Antibody variants against a bacterial HPr family phosphocarrier protein

The target was a bacterial HPr family phosphocarrier protein, with this sequence: MECEVTVTILNRLGLHARPACRFAQKASEFNADVWLVKDGKRVDGKNILEILTFACPCGSILKVVADGIDADRAVTDLRTLVENRFGELD

The starting antibody Fv, numbered sequentially along each chain, was: VH: QVQLVQSGAEVKKPGSSVKVSCKASGGTLNTYPYSWVRQAPGQGLEWMGGISRYYGTVNYAQKFQGRVTITADESTSTAYMELSSLRSEDTAVYYCARSLRKFVTPSPLEIWGQGTMVTVSS VL: DIQMTQSPSTLSASVGDRVTITCRASQSISKYLAWYQQKPGKAPKLLIYKASKLQSGVPSRFSGSGSGTEFTLTISSLQPDDFATYYCQQYYNYPLTFGGGTKVEIK

Nothing here was measured in the laboratory; all structures and binding effects are computational predictions.

1. We begin in CDR-H2, where heavy-chain Tyr55Asn ranked about the same as the starting design, our first parent. The tyrosine had rested against target Val37 and Lys63, while the smaller asparagine found no lasting contact. Apparently that ring contributed little. The parent stayed as it was.

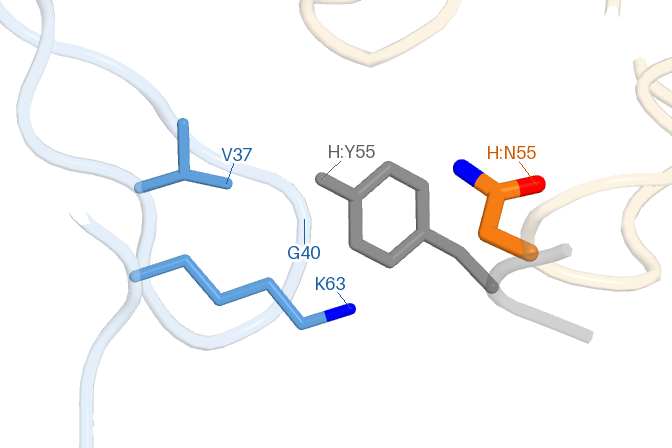
Heavy-chain Tyr55Asn near target Val37, Gly40 and Lys63, with the old side chain gray, the new one orange and target residues blue. The close-ups each come from a single predicted structure, whose polar contacts are dashed; only those that persist from model to model count as bonds in the text.

2. Heavy-chain Lys102His, in CDR-H3, came out far behind in the prediction. The lysine had lain against target Glu2 and hydrogen-bonded to it through the backbone. A long, positive side chain plausibly suits that acidic neighbor better than a short, mostly neutral ring. But the variant could not be placed reliably on the target, so its contacts offered no explanation. Lysine stayed.

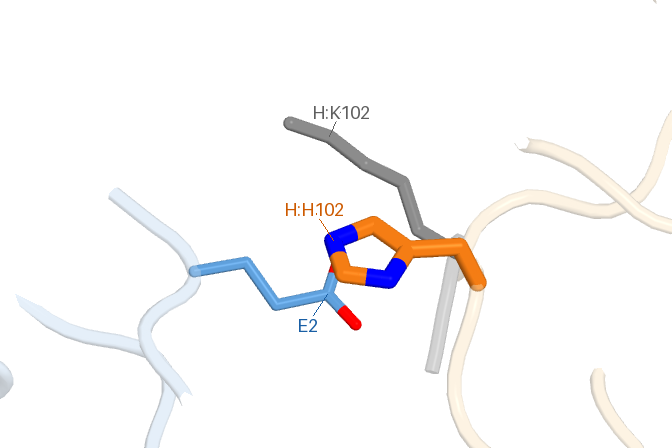
Heavy-chain Lys102His beside target Glu2, with the variant laid onto the parent's pose.

3. Further along CDR-H3, heavy-chain Thr105Val left the ranking essentially unchanged. Threonine had hydrogen-bonded to the backbone of Gly40, in a target loop. Valine, similar in shape but without the hydroxyl, simply leaned on that glycine, and light-chain Ser30 gained a hydrogen bond to target Glu50. The threonine's bond seemed dispensable, though the swap was not kept.

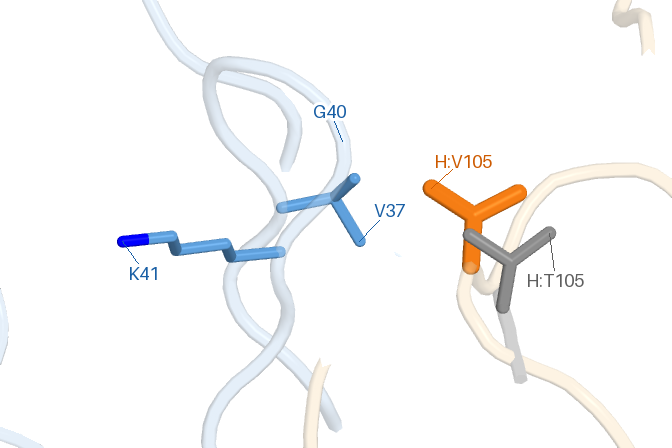
Heavy-chain Thr105Val with target Val37, Gly40 and Lys41.

4. At the same position, heavy-chain Thr105Pro was predicted to improve binding. The hydrogen bond to target Gly40 disappeared, and proline only grazed Gly40 and Arg42, so direct contacts hardly explained the gain. Proline restricts the backbone, and it may have held CDR-H3 in a shape that suited the target. This variant became the parent.

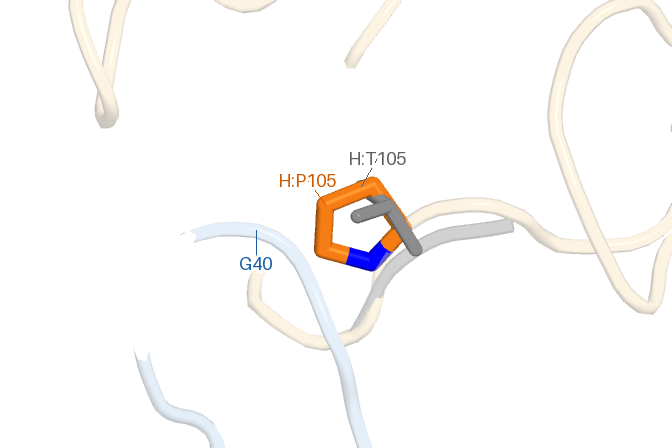
Heavy-chain Thr105Pro beside target Gly40.

5. Next door, heavy-chain Val104Leu ranked worse. Valine had nestled against Trp35, Arg42 and Val65, all on target strands. Leucine kept Trp35 and Arg42 but lost Val65. Both side chains are hydrophobic, so the difference was probably one of shape, with the compact valine fitting more comfortably. Valine was retained.

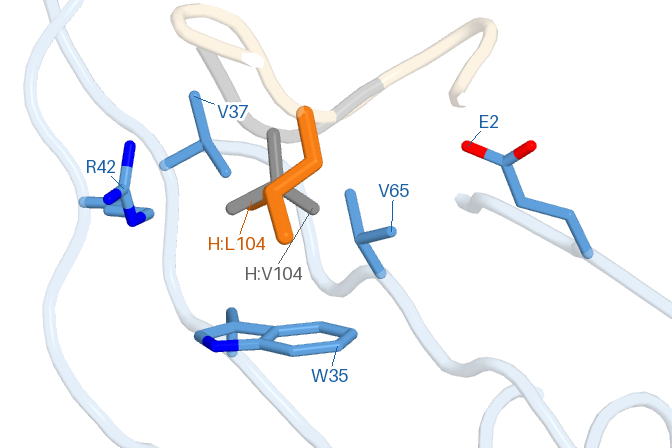
Heavy-chain Val104Leu among target Glu2, Trp35, Val37, Arg42 and Val65.

6. Now to CDR-L1, where light-chain Tyr32Arg was predicted to impair binding severely. In the parent, tyrosine lay against target Arg42 and the helix residue Glu50, and hydrogen-bonded to the latter. Arginine formed a salt bridge with Glu50, but it also pressed its positive charge against Arg42. Repulsion may have outweighed the new bridge, whereas the neutral tyrosine could accommodate both neighbors. The swap was dropped.

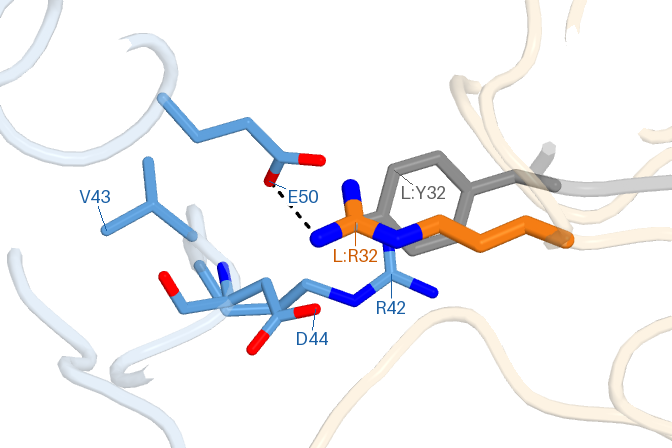
Light-chain Tyr32Arg with target Arg42, Val43, Asp44 and Glu50.

7. The heavy-chain pair Tyr55Phe/Arg101His came out level with the parent in the prediction. Phenylalanine did not maintain the tyrosine's contacts with target Val37 and Lys63. In CDR-H3, arginine had formed salt bridges with target Asp33 and Asp67 and touched Trp35; histidine gave up the bridges and settled against Trp35 and Asp67. Those bridges looked replaceable, although the two swaps could have offset each other. Neither was kept from this variant.

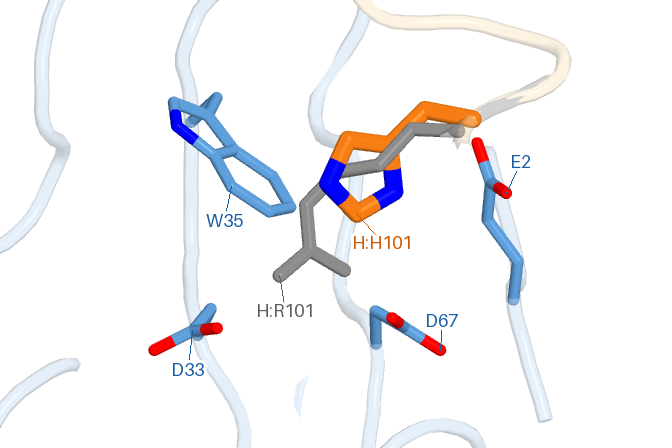
Heavy-chain Arg101His with target Glu2, Asp33, Trp35 and Asp67.

8. Heavy-chain Arg101His/light-chain Lys53Arg ranked better than the parent. Histidine again surrendered the salt bridges to target Asp33 and Asp67 while staying against Trp35. In CDR-L2, the new arginine preserved the lysine's salt bridge to Asp33. Its broad guanidinium group may have engaged that carboxylate more effectively, and the histidine ring may have suited the tryptophan. Neither swap was tested alone, so the credit went to the pair, and both entered the new parent.

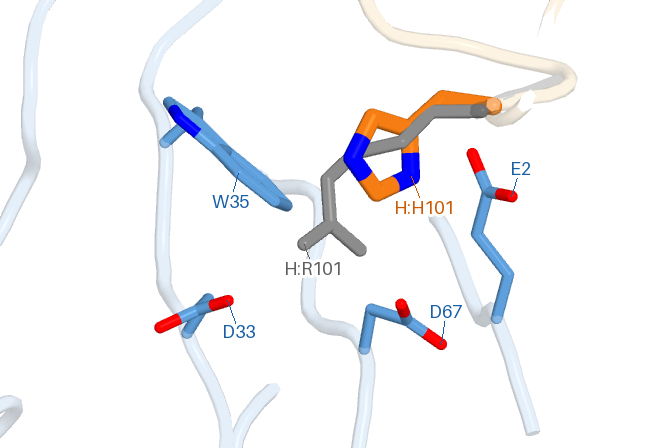
Heavy-chain Arg101His near target Glu2, Asp33, Trp35 and Asp67.

9. With heavy-chain Pro106Ile, in CDR-H3, the design came out ahead in the prediction. Isoleucine made the same backbone hydrogen bond to target Arg42 as proline had, and the changes lay elsewhere. Heavy-chain His101 gained contact with target Glu2 and Asp67, and heavy-chain Phe103 with target Cys3, while heavy-chain Val104 lost target Val65. Releasing this proline perhaps let the loop settle differently against the strands. Isoleucine was carried forward in the parent.

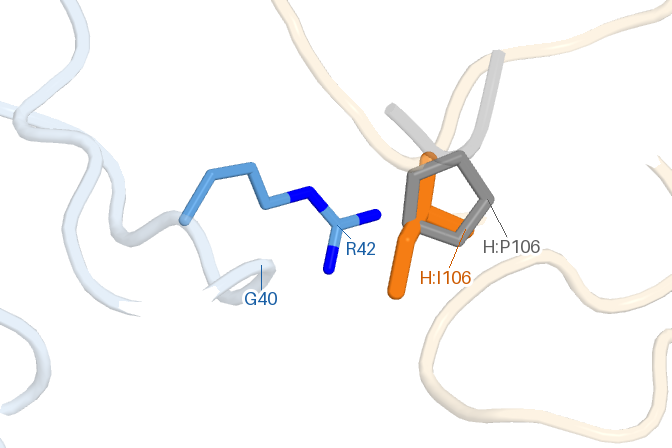
Heavy-chain Pro106Ile with target Gly40 and Arg42.

10. Heavy-chain Pro105Thr, a return to the original residue, ranked far worse. By now the proline sat against target Val37, Gly40 and Arg42. Threonine touched only Gly40, restoring the hydrogen bond to its backbone. Heavy-chain Val104 regained target Val65, but heavy-chain His101 lost target Glu2 and Asp67, and light-chain Tyr32 no longer rested on target Glu50. Such scattered changes suggested that proline organized the loop, which mattered more than the hydrogen bond. Proline stayed.

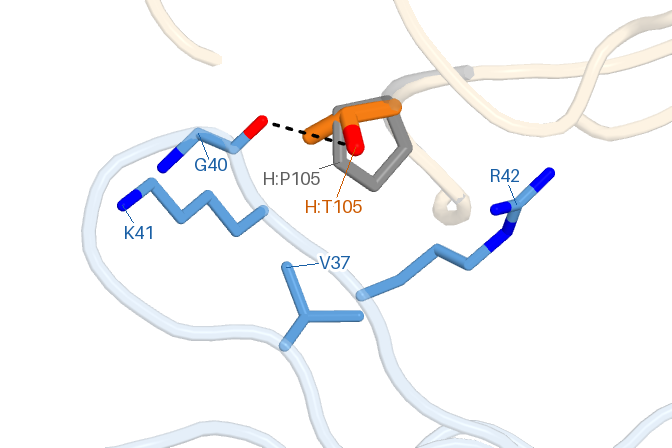
Heavy-chain Pro105Thr with target Val37, Gly40, Lys41 and Arg42.

11. Together, heavy-chain His101Lys/Val104Glu were predicted to impair binding. Lysine kept the histidine's contact with target Glu2 and formed a salt bridge with Asp67, but left Trp35. Glutamate kept the valine's contact with Trp35 and added a backbone hydrogen bond to Glu2, yet lost Arg42 and brought a negative charge close to Asp67. Light-chain Tyr32 also traded target Glu50 for a hydrogen bond to Trp35. The clash of charges was a plausible cost, though the swaps could not be separated. Both were discarded.

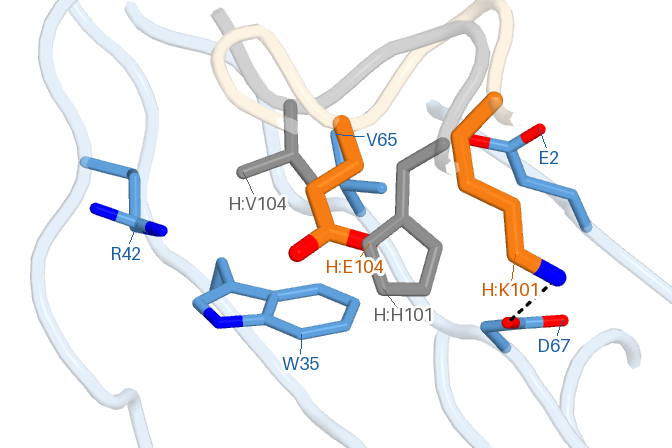
Heavy-chain His101Lys/Val104Glu among target Glu2, Trp35, Arg42, Val65 and Asp67.

12. Heavy-chain Ile106Trp made no clear difference to the ranking. Tryptophan preserved the backbone hydrogen bond to target Arg42 and laid its ring against Lys41 and Arg42. Heavy-chain Val104 recovered target Val65 and light-chain Tyr32 bonded to the backbone of target Asp44, while heavy-chain His101 lost target Glu2. There seemed to be room for bulk here, but no net reward, and the parent kept isoleucine.

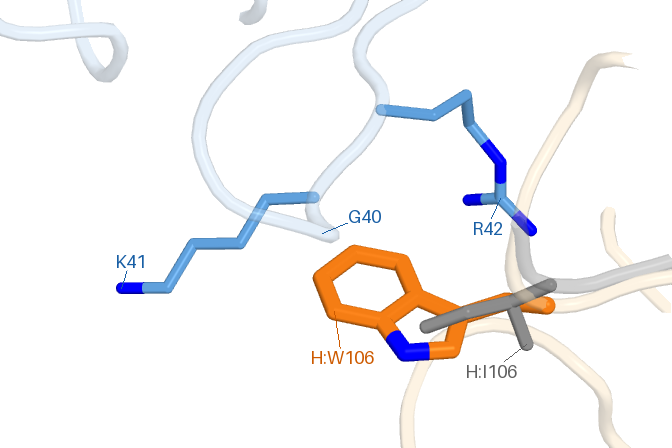
Heavy-chain Ile106Trp with target Gly40, Lys41 and Arg42.

13. Heavy-chain Ile106Asp/light-chain Tyr32Asp came out behind in the prediction. The heavy-chain aspartate merely retained the backbone hydrogen bond to target Arg42. The light-chain aspartate formed a salt bridge with Arg42, but the tyrosine's close fit against Arg42 and Glu50 was gone, as was its hydrogen bond to Glu50. Light-chain Tyr92 also lost its backbone bond to Arg42. The salt bridge probably could not repay those losses, although either swap might have been responsible. The parent was unchanged.

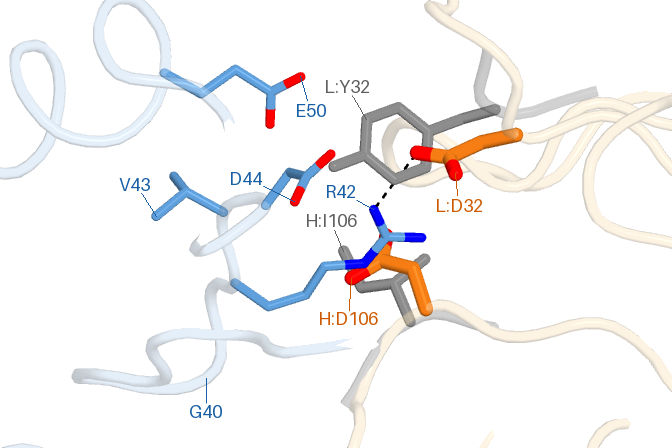
Heavy-chain Ile106Asp/light-chain Tyr32Asp around target Gly40, Arg42, Val43, Asp44 and Glu50.

14. For heavy-chain Val104Phe/light-chain Arg53Gln, the ranking was far worse. Phenylalanine left target Arg42 and spread across Glu2, Asp33, Trp35, Val65, Ala66 and Asp67, while the neutral glutamine lost the salt bridge to Asp33 and found no stable partner. The antibody shifted on the target: heavy-chain Pro105 and light-chain Tyr32 gained contact with Trp35, and heavy-chain His101 lost it. Crowding by the ring, the missing charge, or both may have been to blame. Neither swap was kept.

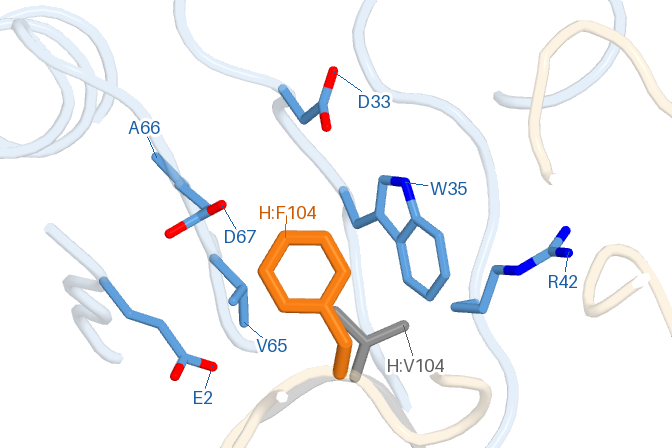
Heavy-chain Val104Phe with target Glu2, Asp33, Trp35, Arg42, Val65 and Asp67.

15. Heavy-chain Pro105Ile was predicted to impair binding sharply. Isoleucine held none of the proline's contacts with target Val37, Gly40 and Arg42. Heavy-chain Tyr55 picked up Gly40, but heavy-chain His101 again lost target Glu2 and Asp67, and light-chain Tyr32 lost its hydrogen bond to target Glu50. Hydrophobicity alone seemed unable to replace the constraining ring, so proline remained.

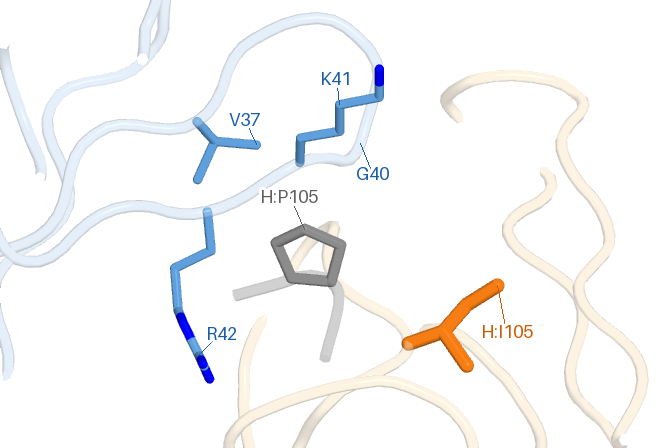
Heavy-chain Pro105Ile near target Val37, Gly40, Lys41 and Arg42.

That left the ninth variant as the best overall, carrying heavy-chain Arg101His/Thr105Pro/Pro106Ile and light-chain Lys53Arg. It ranked far better than the starting design, and its interface was modelled with confidence.

Its sequence was: VH: QVQLVQSGAEVKKPGSSVKVSCKASGGTLNTYPYSWVRQAPGQGLEWMGGISRYYGTVNYAQKFQGRVTITADESTSTAYMELSSLRSEDTAVYYCARSLHKFVPISPLEIWGQGTMVTVSS VL: DIQMTQSPSTLSASVGDRVTITCRASQSISKYLAWYQQKPGKAPKLLIYKASRLQSGVPSRFSGSGSGTEFTLTISSLQPDDFATYYCQQYYNYPLTFGGGTKVEIK

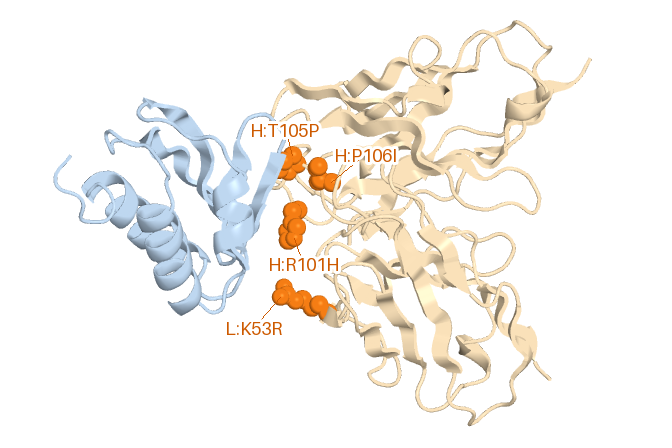
The final complex, with the target pale blue, the antibody pale orange and the side chains that differ from the start as orange spheres.

So what did this target want? The predictions favored a CDR-H3 lying against its strands, with heavy-chain Lys102 and Phe103 bonded through their backbones to target Glu2, and the phenylalanine also covering Cys3, Glu4 and Val65. On the heavy chain, they preferred a compact valine at 104 against target Trp35 and Arg42, proline at 105 beside Gly40, and isoleucine or tryptophan at 106. Heavy-chain Tyr54, never varied, bonded to target Glu4, while position 55 appeared tolerant.

Target Arg42 was held by backbone hydrogen bonds from heavy-chain Ile106 and light-chain Tyr91 and Tyr92, with the neutral ring of light-chain Tyr32 spanning Arg42 and Glu50. Target Asp33 was met by positive side chains, light-chain Lys50 and Arg53, the latter favored in combination with heavy-chain His101.

The predictions argued against histidine at heavy-chain 102, against giving up the proline at 105, and against a positive charge beside target Arg42. Larger or acidic residues at heavy-chain 104 and aspartate at light-chain 32 also fared poorly, though only leucine among these was tested alone. In these models, a new salt bridge or a wider contact patch was no guarantee of better binding.